A glutamate on one of the target's helices stands out at this site, where acidic side chains lie beside a patch of alanines and a leucine. The target is a transglycosylase SLT domain-containing protein from Acetobacteraceae, and the binder is a nanobody, numbered sequentially along its chain.

Target sequence: MKINTYATLMAQTYGADAVAAAQAAGINPDTLAAFGQIESHFQNVGNTSSSAQGVWQVTDGTWNQYASELGLSAADRSDPVAQAKVASAIISDYASAVSRSTGAPATGTQVYGAYMFGTKAGAAIATESNASTPLSQYVSAKTLAANNMSGWTVGQYQQTVASRMGSGASEAVTS

Starting nanobody: EVQLVESGGGVVQPGGSLRLSCVASRISGKLYWAAWYRQTPGNQRDWLATIRRSGRTNYADSVKGRFTVSRDNAKNTVYLQMNSLRPEDTALYYCRDVGKDYWGQGTLVTVSS

A model of the two together, with the target as the first chain:
Amino acid sequence: MKINTYATLMAQTYGADAVAAAQAAGINPDTLAAFGQIESHFQNVGNTSSSAQGVWQVTDGTWNQYASELGLSAADRSDPVAQAKVASAIISDYASAVSRSTGAPATGTQVYGAYMFGTKAGAAIATESNASTPLSQYVSAKTLAANNMSGWTVGQYQQTVASRMGSGASEAVTS
Amino acid sequence: EVQLVESGGGVVQPGGSLRLSCVASRISGKLYWAAWYRQTPGNQRDWLATIRRSGRTNYADSVKGRFTVSRDNAKNTVYLQMNSLRPEDTALYYCRDVGKDYWGQGTLVTVSS
């Protein structure tokens, strides 16, 4: 069940610079690697069903928000290193939001829920103690259908995401 | 083409304090996402602290509680306040525009009795 996603990130031509971006954003580089694995398998690609682009699959709206705050331009969006900077800043912010709700350091899996569904739903899923709770209690049927998750439980979601993220899924995002 | 200028380095005794400044030129644009690093001879640059335009900060464990990063957006300037300095803090200190990946030339800090 364990993929060494940090090693896979470091094998990319942009890997060392992405790790530096995670450090500059104050997040565990293992978290950034896990997100790159689950979002794109480290491929710098678009998405035919949304505006998501790049290794970390950041949408137009989220890119515009964070690029503006970080001093990046539209031209930077094709660059995996700039993508890593934006993704790391998003993950840092979302980890803070999840930690505030749970009262504990957020793990990669927990922050990924915020990345997929928004910080409110992601934090709620992170605090759910009953693995049998339907994911539909926190996420709309439309969103679940769009992600092929109709009928999933919280436990099924968490286990599947952790498996796809590999190493780093259970690690704290921030120290 | 980037002009980031660090200043404020010098010689200080252990336990002392220094305040470093990093001024970004108008040519380099606004300094949105800035970080401080340090480097000793033969080693890679070590990340120390980061500040975003919003004022949000992050610190390396090695400097938490002793170093404080701050900014003055009107002056396009970022500061590093270094307190309780130790001999192992002796290094060349660099400012970086993390977004644009621009570096300054560094300012030397020597902590010596």
């Amino acid at each position: 069940m364990k993929i060494n996603t940090y090693a896979t990130l470091m094998a990319q031509t942009y890997g060392a610079d992405a790790v530096a971006a995670a450090q500059a954003a104050g997040i565990n580089p293992d978290t950034l690697a896990a997100f790159g694995q689950i979002e794109s398998h480290f491929q710098n690609v678009g998405n035919t069903s949304s505006s998501a682009q790049g290794v970390w699959q950041v949408t137009d709206g989220t890119w515009n928000q964070y690029a503006s705050e970080l001093g990046l331009s539209a031209a930077d969006r094709s660059d995996p290193v700039a993508q890593a900077k934006v993704a790391s800043a998003i993950i840092s912010d979302y980890a803070s939001a999840v930690s505030r709700s749970t009262g504990a350091p957020a793990t990669g899996t927990q922050v990924y829920g915020a990345y997929m569904f928004g910080t409110k739903a992601g934090a709620a899923i992170a605090t759910e103690s009953n693995a049998s709770t339907p994911l539909s209690q926190y996420v709309s049927a439309k969103t679940l259908a769009a992600n092929n998750m109709s009928g999933w439980t919280v436990g099924q979601y968490q286990q599947t995401v952790a498996s796809r993220m590999g190493s780093g899924a259970s690690e704290a995002v921030t120290s | 083409e980037v002009q980031l200028v660090e200043s404020g380095g010098g010689v200080v005794q252990p336990g002392g304090s220094l305040r470093l400044s990093c001024v970004a030129s108008r040519i380099s644009g606004k300094l949105y996402w800035a970080a401080w690093y340090r480097q000793t001879p033969g080693n890679q640059r070590d990340w120390l602290a980061t500040i975003r335009r919003s004022g949000r900060t992050n610190y390396a464990d090695s400097v938490k509680g002793r170093f404080t990063v701050s900014r003055d957006n009107a002056k396009n300037t970022v500061y590093l306040q270094m307190n309780s300095l130790r001999p192992e803090d002796t290094a060349l200190y660099y400012c970086r525009d993390v977004g644009k990946d621009y570096w300054g030339q560094g300012t030397l800090v020597t902590v010596s009795s």

All structures and outcomes here are computed, and none has been tested experimentally.

That glutamate is E69. At the start, binder R52 forms salt bridges with it and with target D93, which also pairs with binder R56. Binder Y32 and W33 rest against target L70 and its surroundings, while the CDR3 backbone hydrogen-bonds to target K85. Each step mutates the parent sequence, meaning the best design so far.

## Step 1: position 99

Problem: Is G99->Q likely to make the binder stickier toward the target?

Solution: No, binding is predicted to be about the same, so the parent stays. In CDR3, the glutamine keeps the glycine's backbone hydrogen bond to target K85, lies against target G71 and L72, and hydrogen-bonds to the G71 backbone. Binder D101 also pairs with K85. There is evidently room for a side chain, but the added contacts bring no clear benefit.

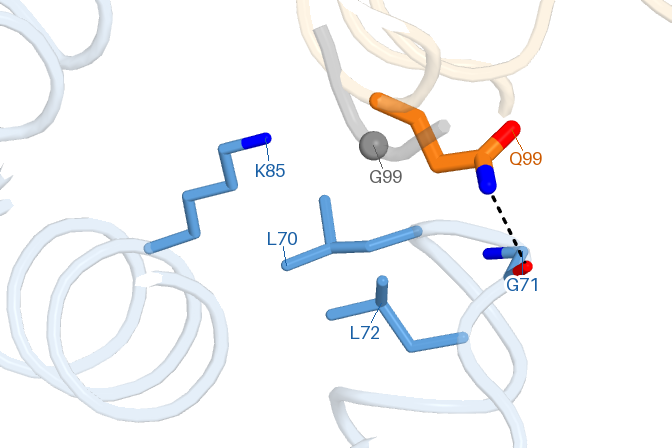
G99->Q near target G71, L72 and K85, with the old side chain in gray, the new one in orange and target residues in blue. Dashes in these pictures mark polar contacts in a single prediction; only those that persist from model to model count as bonds in the text.

## Step 2: position 32

Problem: Is the Y32->G variant better, worse, or the same as the parent sequence for binding?

Solution: Worse, by prediction. The CDR1 tyrosine covers target E69, L70 and G71, which glycine hardly reaches. Binder W33 and R53 gain hydrogen bonds to the target backbone, but these apparently cannot replace the ring's broad surface. Binder V98 also loses touch with target A24.

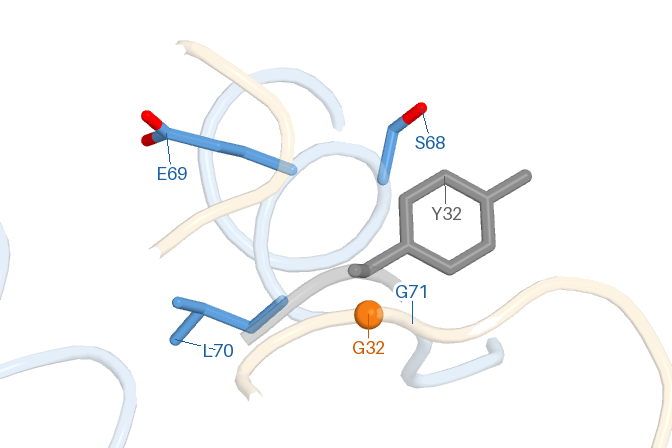
Y32->G beside target E69, L70 and G71.

## Step 3: positions 32 and 52

Problem: If Y32->I and R52->L were made, would binding suffer?

Solution: Yes, predicted binding would suffer badly. The pair removes both the ring over target E69 to G71 and the CDR2 charge that bridges E69 and D93. No reliable bound arrangement emerges, and this step cannot divide the blame.

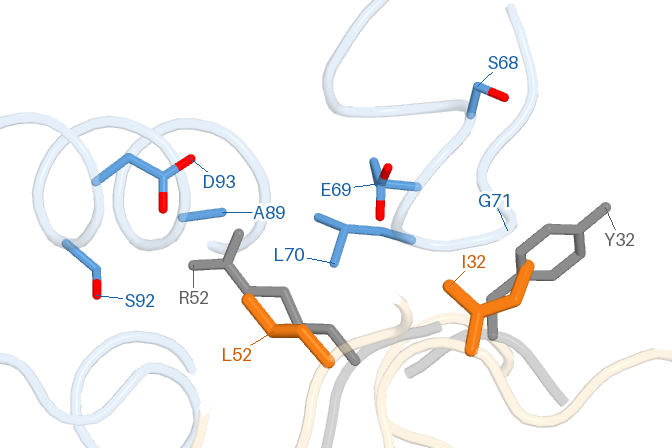
Y32->I and R52->L with target E69, L70, G71 and D93.

## Step 4: positions 52 and 56

Problem: Do R52->D and R56->Y together weaken or strengthen binding?

Solution: They greatly weaken it in the prediction, leaving the binder's placement uncertain. In the parent, both arginines pair with target D93, and R56 also hydrogen-bonds to target S92 and S96. An aspartate facing target E69 and D93 plausibly turns attraction into repulsion, though neither mutation is tested alone here.

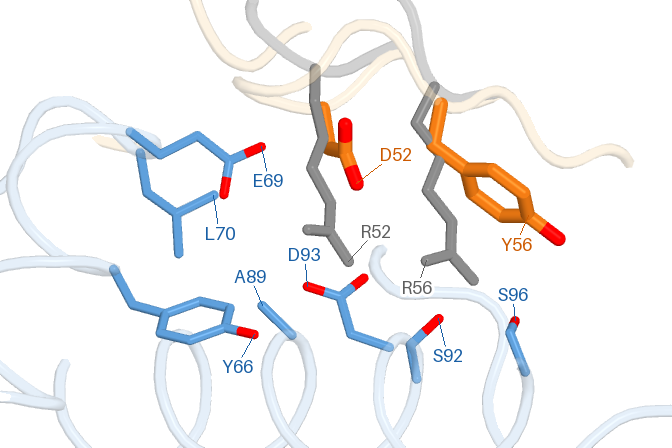
R52->D and R56->Y laid onto the parent's pose, near target E69, S92, D93 and S96.

## Step 5: position 50

Problem: Is T50->K harmful or helpful?

Solution: Very harmful, the prediction suggests. This small CDR2 threonine sits against target A24 and hydrogen-bonds to its backbone. With lysine, no trustworthy complex is found, perhaps because a long, charged side chain fits poorly against the alanine patch.

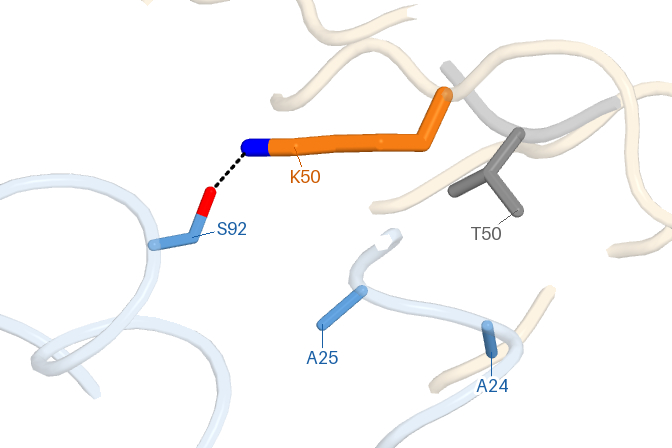
T50->K near target A24, A25 and S92.

## Step 6: position 52

Problem: Can you tell me whether binding gets worse or better with R52->K?

Solution: Most likely neither, as modelled, and the parent is kept. Lysine gives up the arginine's links to target E69 and A89, but keeps the D93 salt bridge and hydrogen-bonds to target S92. A positive charge that reaches D93 seems sufficient.

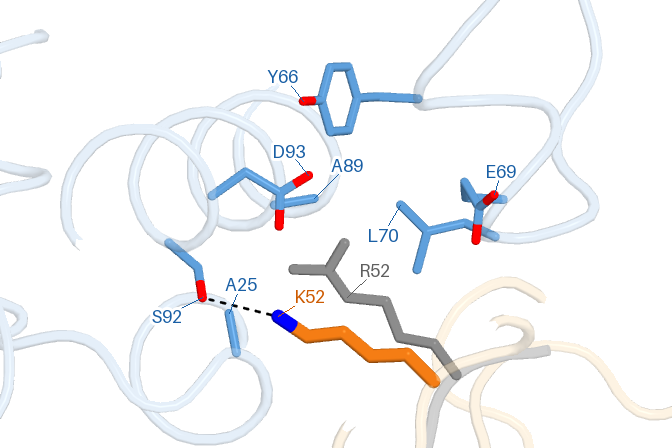
R52->K among target E69, A89, S92 and D93.

## Step 7: positions 58 and 101

Problem: Are N58->Q and D101->V likely to make the binder stickier?

Solution: No, it is expected to be far less sticky. In CDR2, N58 rests on target G26, whereas the longer glutamine hydrogen-bonds to target S92. In CDR3, D101 grazes target K85, while valine makes no lasting contact. Losing an acid near that lysine may matter, but the two effects cannot be separated.

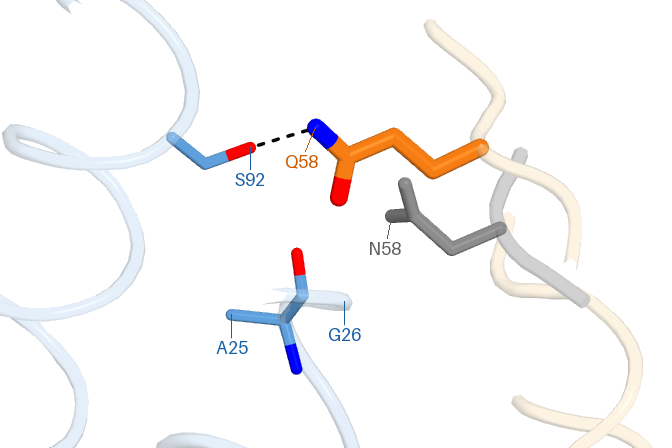
N58->Q near target A25, G26 and S92.

## Step 8: position 56

Problem: Is the R56->A variant better, worse, or the same as the parent sequence?

Solution: About the same in predicted binding, so it is not adopted. Alanine loses the arginine's hydrogen bonds to target S92 and S96 and its salt bridge with D93, while binder D101 gains one with target K85. A well-connected residue can be dispensable, here perhaps because binder R52 still serves D93.

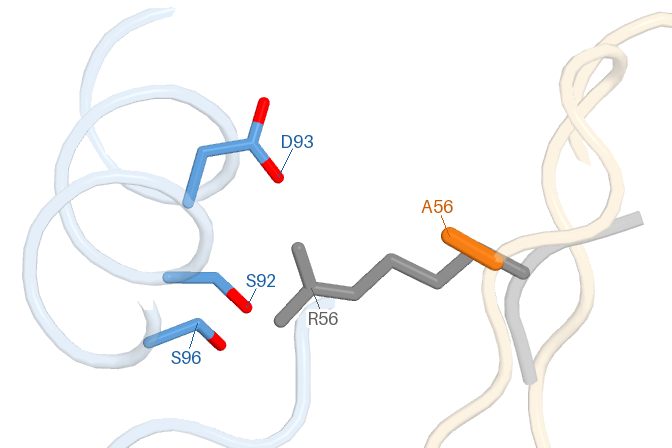
R56->A opposite target S92, D93 and S96.

## Step 9: position 100

Problem: If K100->F were made, would binding suffer?

Solution: Yes, and severely, according to the prediction. The CDR3 lysine only brushes target G71, while phenylalanine settles against it and binder D101 pairs with target K85. These gains do not explain the drop. The position may prefer a flexible, charged side chain to a hydrophobic ring.

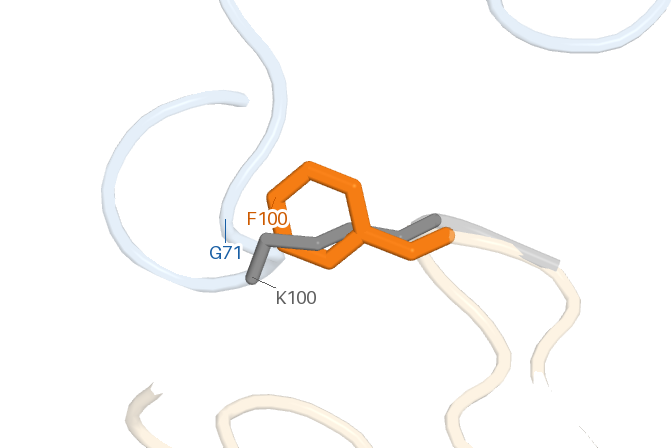
K100->F beside target G71.

## Step 10: position 54

Problem: Does S54->R weaken or strengthen binding?

Solution: Neither; computed binding is about steady, and the parent stays. Like the serine, the arginine in this CDR2 position only skims target E69. Placing a positive charge near an acid does not guarantee a salt bridge.

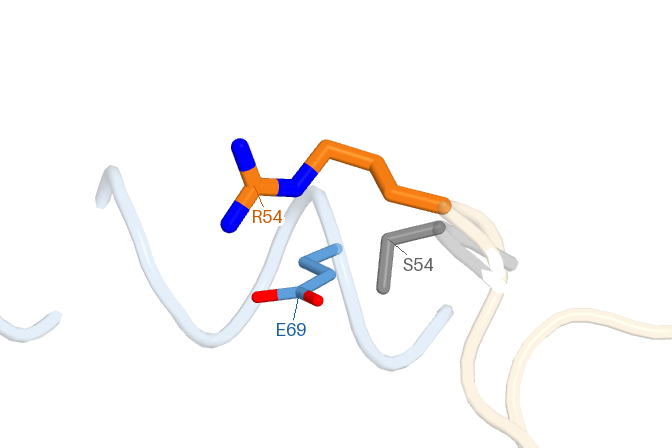
S54->R near target E69.

## Step 11: positions 56 and 100

Problem: Is the combination of R56->K and K100->R harmful or helpful?

Solution: Helpful, by prediction, and both mutations enter the parent sequence. K56 keeps the salt bridge with target D93 and a hydrogen bond to S92, but drops the one to S96. R100, like the lysine before it, scarcely touches target G71. Both swaps preserve charge. The contacts do not account for the gain, and neither mutation can claim it alone.

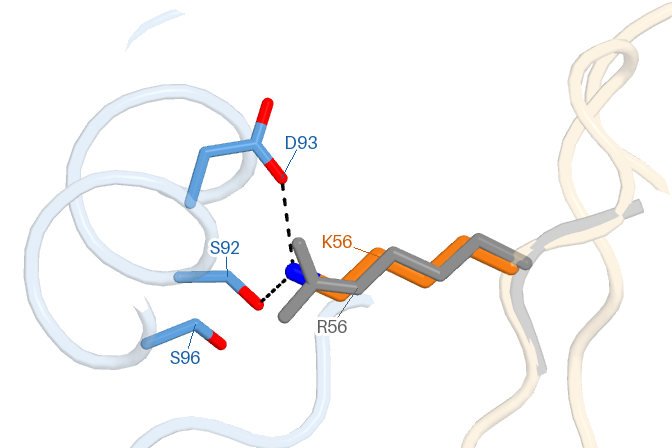
R56->K facing target S92, D93 and S96.

## Step 12: position 52

Problem: Can you tell me whether binding gets worse or better with R52->H?

Solution: Much worse, the prediction indicates. The parent's arginine lies along target E69 and bridges it and D93, while the histidine variant has no dependable placement. Histidine is shorter and mostly neutral, so it probably cannot supply the charge that arginine or lysine brings.

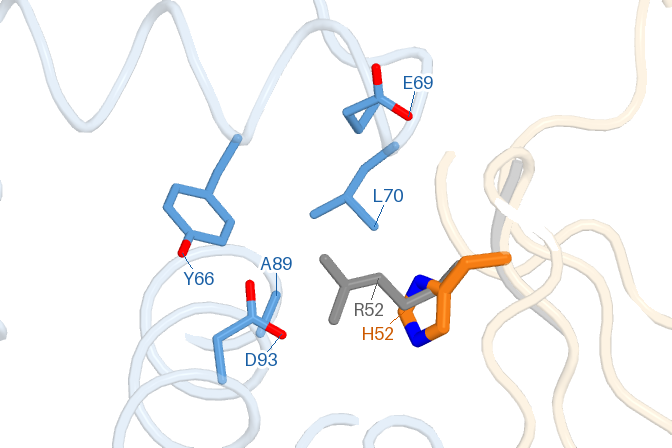
R52->H near target Y66, E69 and D93.

## Step 13: position 28

Problem: Is S28->D likely to make the binder stickier?

Solution: Yes, it is predicted to be stickier, and the mutation joins the parent sequence. Neither serine nor aspartate at this CDR1 position holds a contact with the target. Nearby, however, binder Y32 and W33 gain contact with target E69, and W33 trades target A24 and K85 for A89. Binder T50 also eases away from A24. The effect may be indirect, through the shape of the loop.

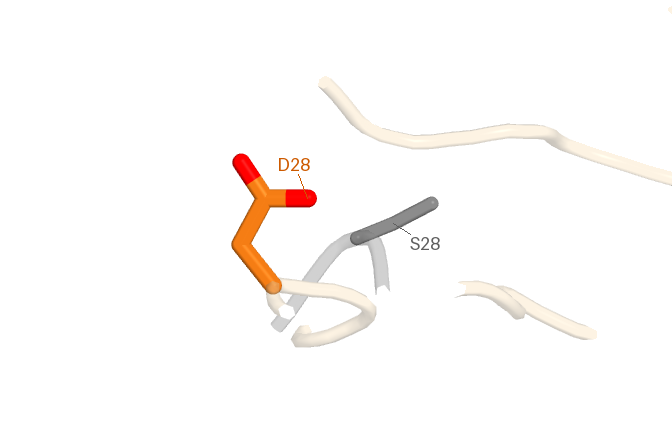
S28->D, with no target residue close enough to be drawn.

## Step 14: positions 99 and 100

Problem: Is the variant with G99->L and R100->T better, worse, or the same as the parent sequence?

Solution: Far worse in predicted binding. Leucine keeps the backbone bond to target K85 and adds contact with G71 and L72, but threonine loses the contact that R100 now makes with G71. Binder Y32 and W33 also slip off target E69. Losing the basic residue at 100 would fit step 9, though leucine may share the responsibility.

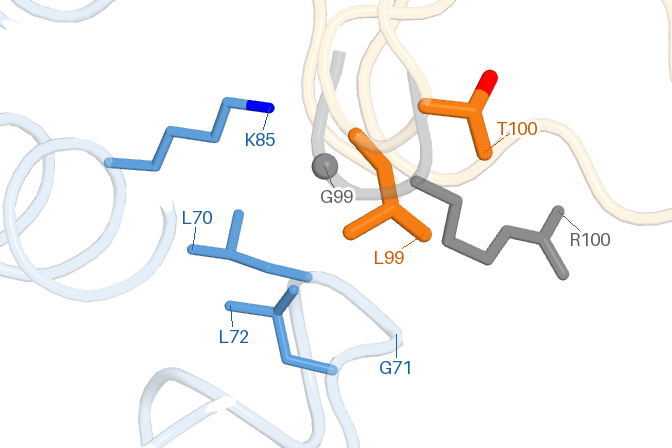
G99->L and R100->T near target G71, L72 and K85.

## Step 15: position 32

Problem: If Y32->I were made alone, would binding suffer?

Solution: Yes, modelled binding would fall sharply. Tyrosine spans target E69, L70 and G71, but isoleucine reaches only E69, and binder W33 loses its own contact there. Taken with the glycine result, this suggests that the surface wants a broad, flat ring and that hydrophobicity is not enough.

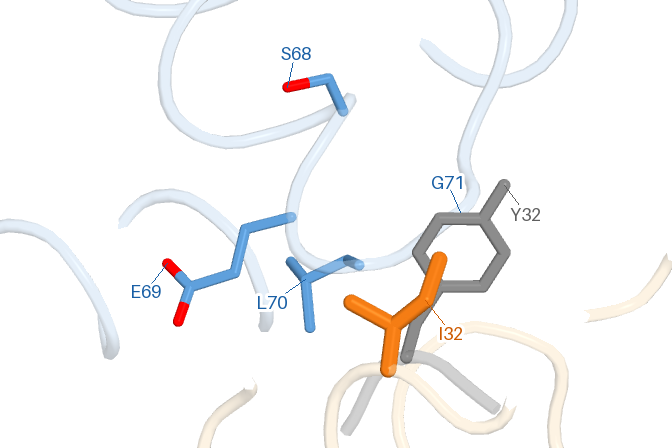
Y32->I beside target E69, L70 and G71.

## Step 16: position 52

Problem: Does R52->L alone weaken or strengthen binding?

Solution: It weakens predicted binding greatly. The salt bridges with target E69 and D93 vanish, and leucine finds no lasting contact. Binder W33 shifts from target E69 and A89 back toward A24 and K85. An uncharged side chain seems a poor partner for these acids, and each mutation from step 3 now appears damaging by itself.

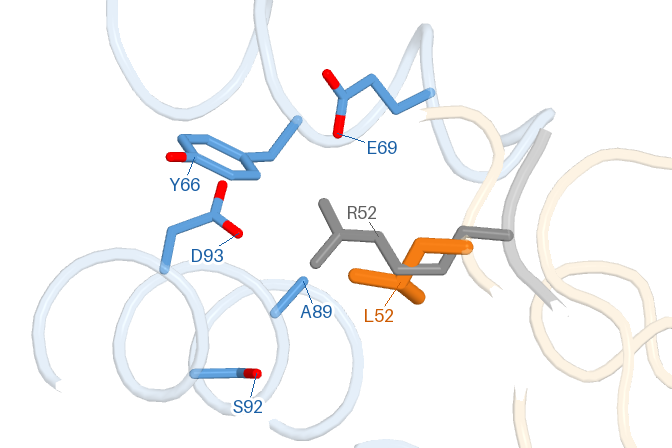
R52->L near target E69, A89 and D93.

## What the target wants

The best design comes from step 13 and carries S28->D, R56->K and K100->R. Its modelled interface is confident, and it is predicted to bind far better than the starting nanobody.

Final nanobody: EVQLVESGGGVVQPGGSLRLSCVASRIDGKLYWAAWYRQTPGNQRDWLATIRRSGKTNYADSVKGRFTVSRDNAKNTVYLQMNSLRPEDTALYYCRDVGRDYWGQGTLVTVSS

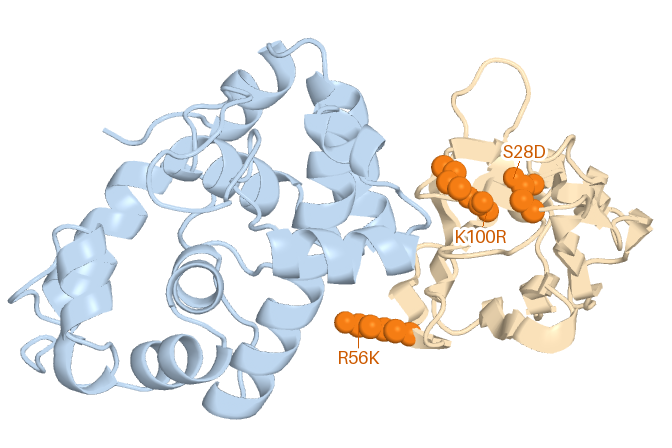
The final complex, with the target in pale blue, the binder in pale orange and side chains that differ from the start as orange spheres.

The predictions favor a long, positive side chain at binder position 52, facing target E69 and D93, and tyrosine at 32, covering target E69 to G71. They favor keeping the small threonine at 50 against the backbone of target A24. Binder W33, W47 and V98 complete the packing around the alanines and L70, and the backbone at 98 and 99 holds target K85, although the side chains at 33, 47 and 98 are never varied.

Away from this core, the predictions favor aspartate at 28 and the pairing of lysine at 56 with arginine at 100. Position 56 also tolerates alanine, 54 arginine and 99 glutamine, each without clear gain. The changes to avoid are uncharged or acidic residues at 52, glycine or isoleucine at 32, lysine at 50, phenylalanine at 100, and the pairs N58->Q with D101->V and G99->L with R100->T.